The target is a PRC-barrel domain containing protein from Halobacteria.

Target sequence: MPELTEDDVANAVVDGEGNRIGIVADVEDGTAYVDPADDLAGPLKTKLDWGADTKDTYPLRNDAIADVTDDEVRLRDEYVGH

Starting minibinder: QPNFNLPAMPIRRIVNIVLYRIAQIEINPSVEREHEKLIKEIIDYVKSRSAKEKEEFKKIALKRIEKYKEKIKERFKEYLKELN

The two are predicted to dock like this:
């Protein structure tokens, strides 16, 4: 399982097709808190359980993550905006 | 909403807050004014710290930005000059 650290802050979060969907704003206890892109598609928000509550950031479930590289947090293939 | 209790934060985390804000401006220029205001407040706080704390901030920031695009690095470096 990919491990998230504070070194991942400011890295892009990309969906299963490689589209940027947000930026890691903080990491606490191995969990990324994501500032979503302004144009994030509703179906993807639903898949991520990023609900109707208006928040600055949302926790990214670790089970949604396929890979963590030097500059990206990449979501599993099923996390796409359609 | 970010929780900015700067005196309680390790310097590495303060660096990361600035870096995240710079990265957001790069991606979405329409938020530049708001994020830059927050960055300036953080930089003012760091300017008020000891020489040791300012040096640690600069050292950590310079290492953290090595992997980023030149525009992000240049912008962070401009803020770092304010600490001299």
């Amino acid at each position: 399982m990919p491990e998230l650290t504070e070194d991942d802050v400011a890295n892009a979060v990309v969906d299963g097709e490689g589209n940027r969907i947000g930026i890691v704003a903080d990491v606490e206890d191995g969990t990324a808190y994501v500032d979503p892109a302004d144009d994030l598609a509703g179906p993807l928000k639903t898949k991520l359980d990023w609900g109707a509550d208006t928040k600055d950031t949302y926790p990214l479930r670790n089970d949604a993550i396929a890979d963590v590289t030097d500059d990206e947090v990449r979501l599993r293939d099923e996390y796409v905006g359609h | 909403q970010p929780n900015f209790n700067l005196p309680a934060m390790p310097i590495r985390r303060i660096v990361n807050i600035v870096l995240y804000r710079i990265a957001q401006i790069e991606i979405n220029p329409s938020v530049e004014r708001e994020h830059e205001k927050l960055i300036k407040e953080i930089i003012d706080y760091v300017k008020s710290r000891s020489a040791k704390e300012k040096e640690e901030f600069k050292k950590i920031a310079l290492k953290r930005i090595e992997k980023y695009k030149e525009k992000i690095k240049e912008r962070f470096k401009e803020y770092l000059k304010e600490l001299n």

Every structure and every effect on binding described here comes from computational prediction, and none has been measured.

The first step is Y20V, in the binder's first helix, and the predicted hold on the target is tighter. Tyrosine lies against target I23, A25 and D35 and hydrogen-bonds to D35. Valine gives up that bond and settles among target A10, I23 and A25, while binder R21 gains a salt bridge to D35. A compact nonpolar side chain probably suits this hydrophobic patch. This variant becomes the reference, the best design so far, on which further edits are made.

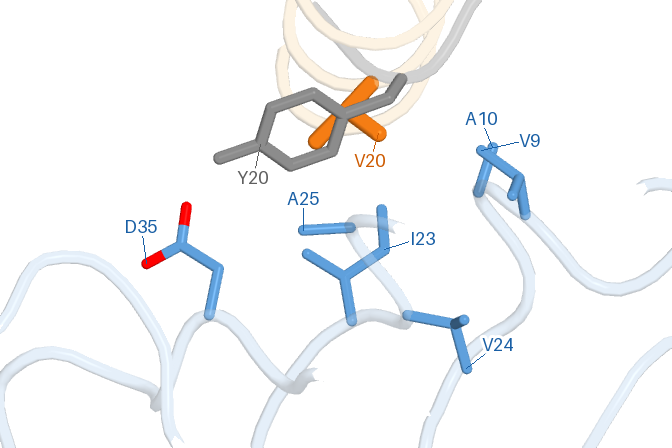
Y20V beside target A10, I23, A25 and D35, with the old side chain gray, the new one orange and target residues blue. The close-ups each come from a single predicted structure, whose polar contacts are dashed; the text counts only contacts that most of the models share.

With R64S in the third helix, the binder is predicted to fall far short of the reference. Arginine rests against target E6, forming a salt bridge to its carboxylate and a hydrogen bond to its backbone. Serine has neither the charge nor the reach for that, and the variant cannot be placed reliably.

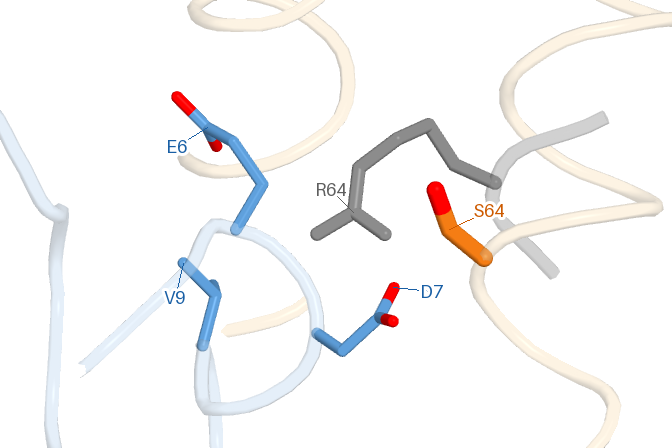
R64S beside target E6, D7 and V9.

Relative to the reference, A23W weakens the modelled association. This first-helix alanine only grazes target A10 and I23. There may be too little room for an indole ring, although the variant's position is too uncertain to show a clash.

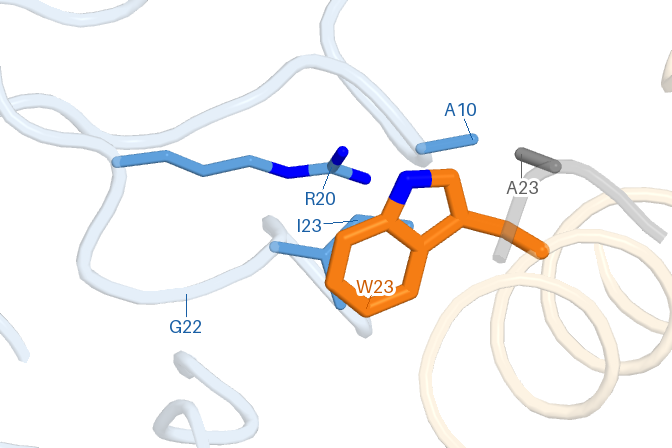
A23W with target A10, R20, G22 and I23.

Predicted binding after I27H is reduced. Isoleucine, at the end of the first helix, brushes target R20 and I23, and histidine yields no dependable arrangement. Such light contacts do not explain the loss.

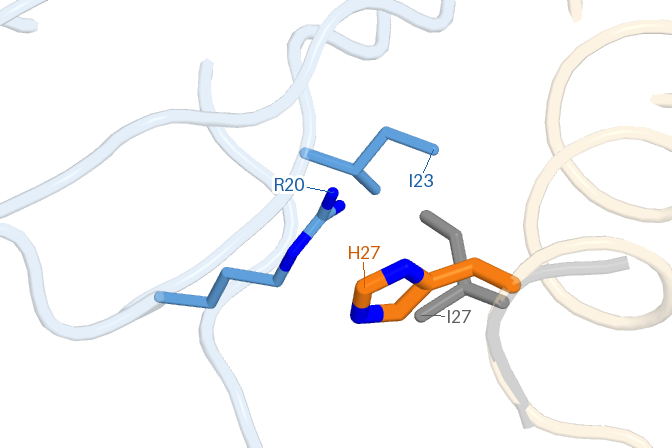
I27H laid onto the earlier design's pose, near target R20 and I23.

The next edit is N16Y, and the computed hold is far looser. From the first helix, asparagine hydrogen-bonds to target E6 and D26 while leaning on V9. Tyrosine leaves the complex poorly defined, plausibly because its ring cannot fit where the small amide links the two acidic residues.

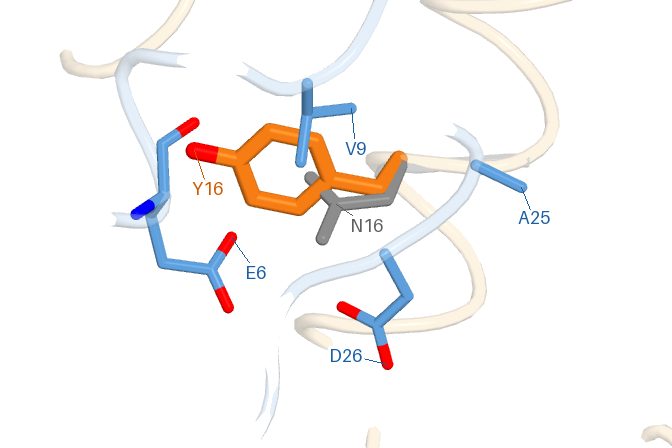
N16Y superposed on the earlier pose, with target E6, V9, A25 and D26.

With R12D in place, the binder is expected to underperform the reference. This first-helix arginine lies along target E6 and pairs with its charge. Aspartate gives no trustworthy binding mode, and I suspect that the acidic surface repels it.

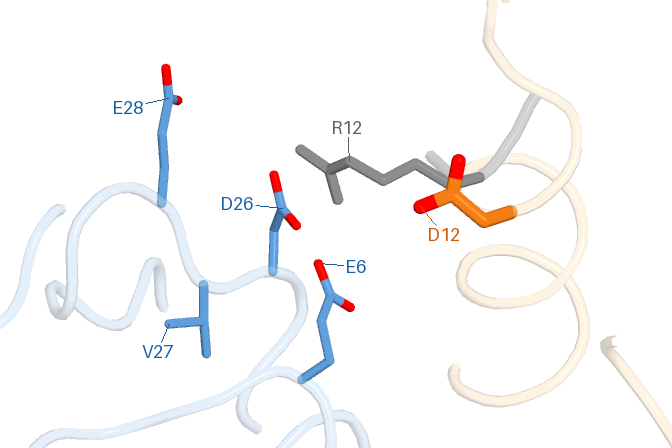
R12D near target E6, D26, V27 and E28.

K67L, in the loop after the third helix, weakens the predicted association. Lysine touches target D7 and donates a hydrogen bond to its backbone. A leucine side chain has no donor, which may account for the loss, though its own contacts remain unresolved.

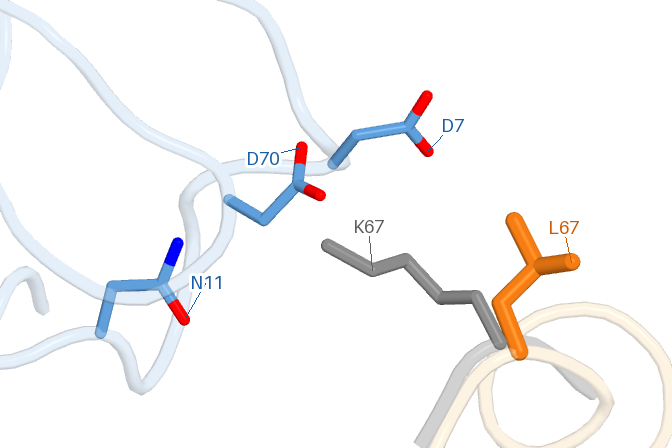
K67L laid onto the earlier pose, beside target D7, N11 and D70.

Modelled binding after R64E drops sharply, and no convincing complex emerges. Where arginine engages both the side chain and the backbone of target E6, glutamate would set one carboxylate against another, presumably turning attraction into repulsion.

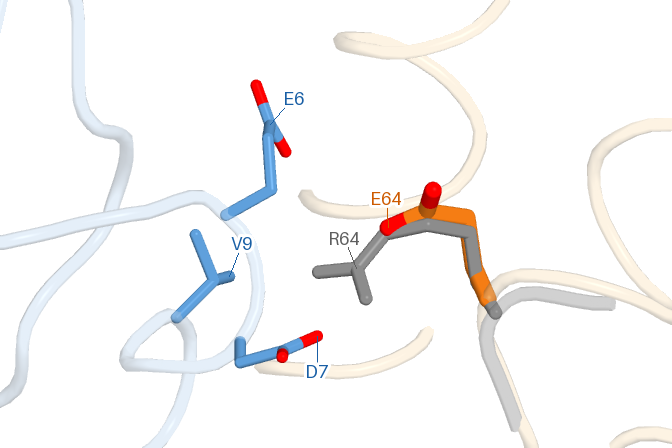
R64E superposed on the earlier pose, with target E6, D7 and V9.

The edit N16W makes the predicted grip much looser. As with tyrosine, the binder finds no clear seat. Tryptophan is bulkier still, and seems unable to reproduce asparagine's hydrogen bonds to target E6 and D26 in the space beside V9.

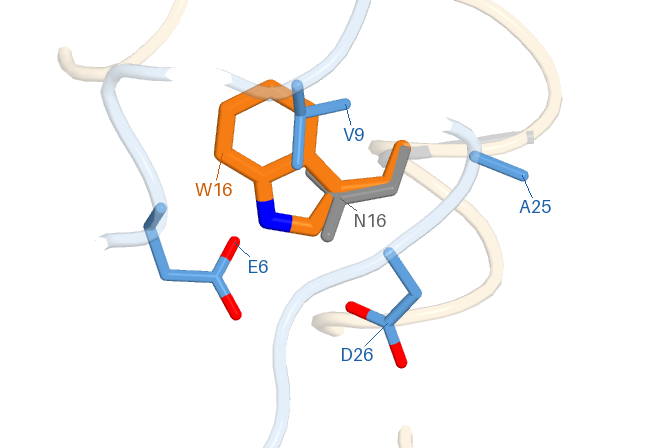
N16W laid onto the earlier pose, among target E6, V9, A25 and D26.

With V20I, the binder fares far worse than the reference in the prediction. Valine nestles against target A10, I23 and A25, whereas the isoleucine variant has no reliable placement. That is a steep price for one carbon. Size alone cannot explain it, since the larger tyrosine does dock here, so the exact shape may matter.

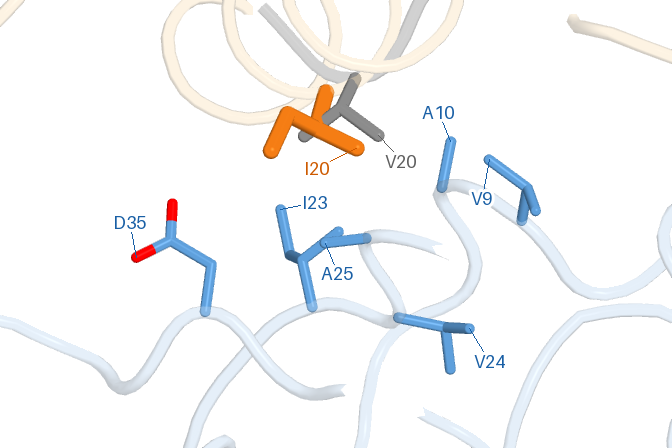
V20I facing target A10, I23, A25 and D35.

Relative to the reference, R12K leaves the computed association about the same. Arginine's salt bridge to target E6 goes, and lysine forms no persistent contact in its place. Set beside R12D, this suggests that positive charge near the acidic surface matters more than a particular pairing. The reference keeps arginine.

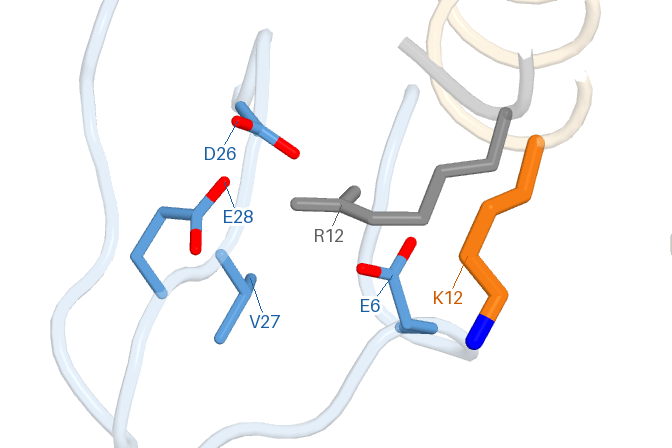
R12K with target E6, D26, V27 and E28.

Predicted binding after I27W improves. Where isoleucine only skims target R20 and I23, tryptophan rests against R20. Its broad, electron-rich ring is a natural partner for arginine and may provide a surface that the smaller histidine cannot. Y20V/I27W becomes the reference.

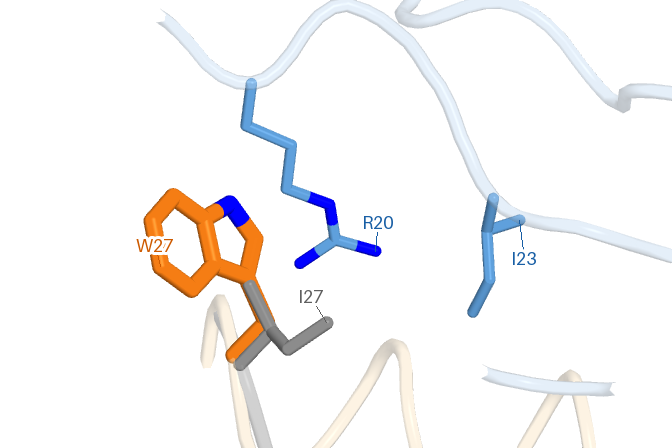
I27W beside target R20 and I23.

On this background comes R64D, and the modelled hold is far looser. Arginine here still lies against target E6 and forms the salt bridge, while aspartate leaves the docking uncertain. Like serine and glutamate, it removes a positive charge that this site appears to need.

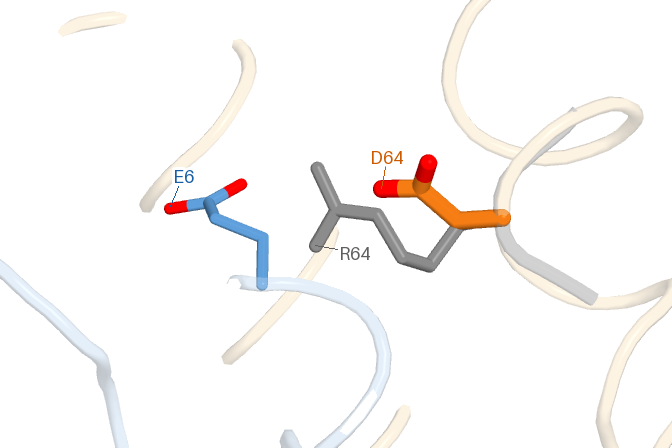
R64D laid onto the earlier pose, next to target E6.

With R12N in place, the binder is predicted to trail the reference. Arginine now forms salt bridges with target E6, D26 and E28, whereas asparagine makes only glancing contact with E6. The neutral amide is probably both too short and too weakly attracted to serve this acidic cluster.

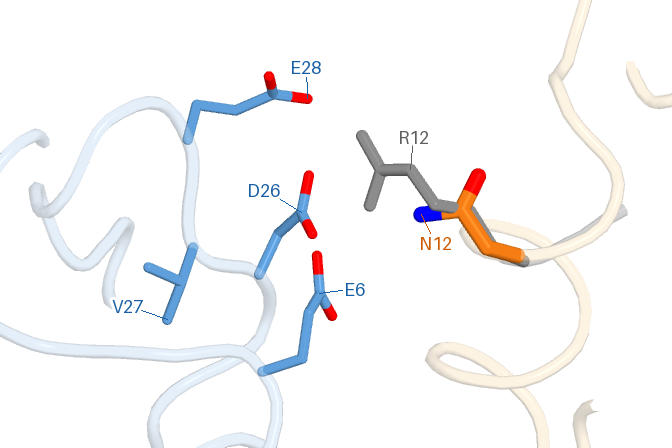
R12N near target E6, D26, V27 and E28.

R12L greatly weakens the computed association. Leucine still touches target E6 but cannot make arginine's salt bridges, and other contacts shift too. Binder N16 loses its hydrogen bond to target D26, binder R64 leaves target E6 for D7 and the V9 backbone, and binder Q24 gains a hydrogen bond to target D35. The new contacts apparently fail to make up for the disrupted polar network.

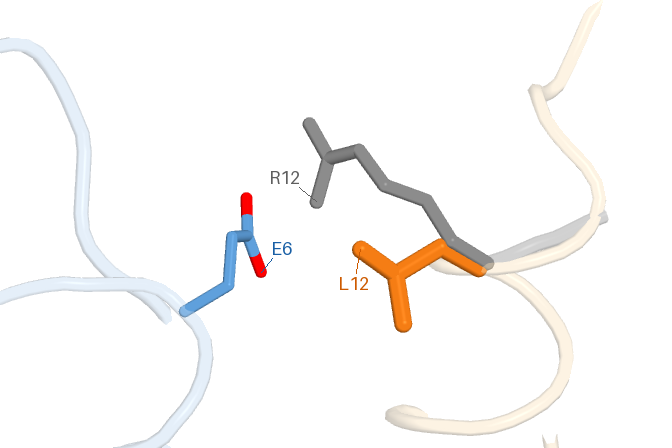
R12L beside target E6, with the old binder laid onto the new pose.

Predicted binding after N16Y, this time on the Y20V/I27W reference, is again greatly reduced. Asparagine still links target E6 and D26 while touching V9, and tyrosine again gives no well-defined complex. The preference for the small amide seems to hold with either residue at binder position 27.

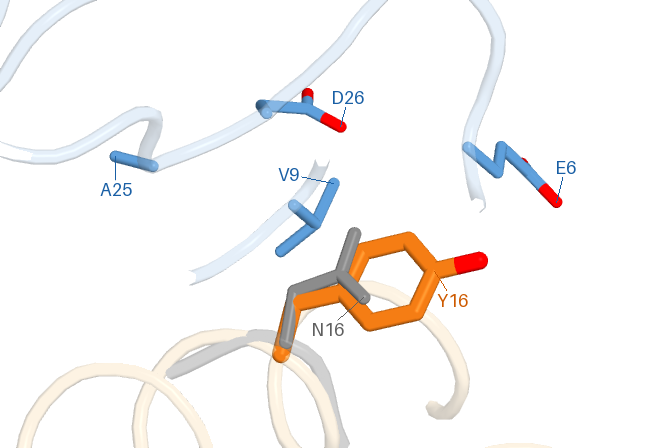
N16Y among target E6, V9, A25 and D26.

The next step is Y68K, in the loop after the third helix, and the predicted hold is far tighter. Tyrosine hydrogen-bonds to the backbone of target D7 and V9. Lysine keeps those bonds and adds one to target N11, although binder R12 and K67 lose their packing against target E6 and D7, respectively. An ammonium group on a flexible chain can donate in several directions, and its charge probably helps on so acidic a target. Y20V/I27W/Y68K becomes the reference.

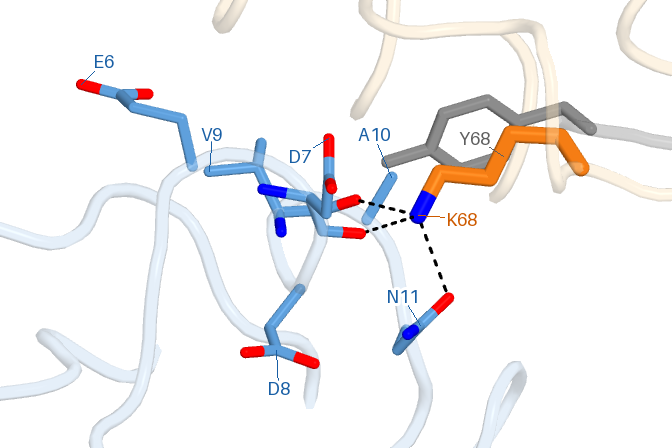
Y68K along the target stretch from E6 to N11.

With R64K in place, the binder is expected to roughly match the reference. Lysine keeps the salt bridge to target E6 and trades arginine's packing for a hydrogen bond to that residue's backbone. Binder R12 also regains its packing against E6, and binder R21 pairs with target D35. Either long, positive side chain seems to serve, and the edit is not carried forward.

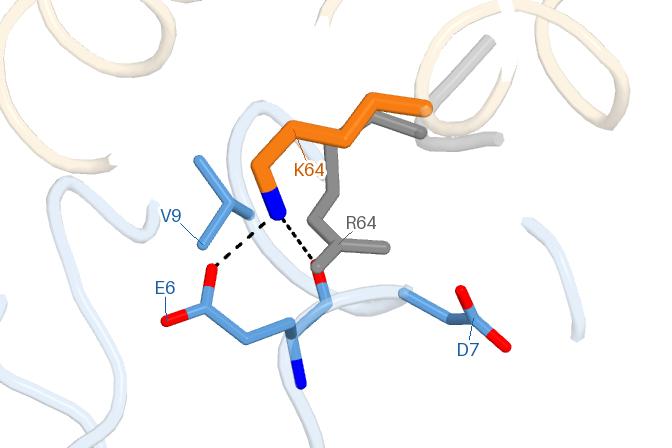
R64K beside target E6, D7 and V9.

The best design of the series is Y20V/I27W/Y68K, which has a confidently modelled interface and is predicted to bind far better than the start.

Its sequence: QPNFNLPAMPIRRIVNIVLVRIAQIEWNPSVEREHEKLIKEIIDYVKSRSAKEKEEFKKIALKRIEKKKEKIKERFKEYLKELN

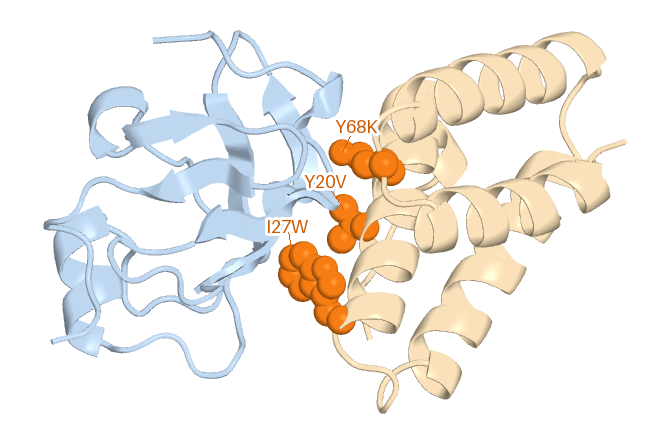
The whole final complex, with the target pale blue, the binder pale orange and the side chains of Y20V/I27W/Y68K as orange spheres.

The predictions favor a binder that meets this acidic target with long, positive side chains. Binder position 12 faces target E6, D26 and E28, and position 64 pairs with target E6. Both accept arginine or lysine, while every neutral or acidic replacement tried does worse. In the binder's loop, lysine is preferred to leucine at 67 and to tyrosine at 68, where it reaches target N11 and the backbone of D7 and V9.

Along the rest of the first helix, fit appears to matter most. The predictions favor asparagine at 16 to link target E6 and D26, valine at 20 against target A10 and I23, and tryptophan at 27, which in the final complex covers target N11, A12, R20 and I23. Binder L19 also rests on target A10, but is never varied. The other binder substitutions to avoid are large aromatics at 16, isoleucine at 20, tryptophan at 23 and histidine at 27.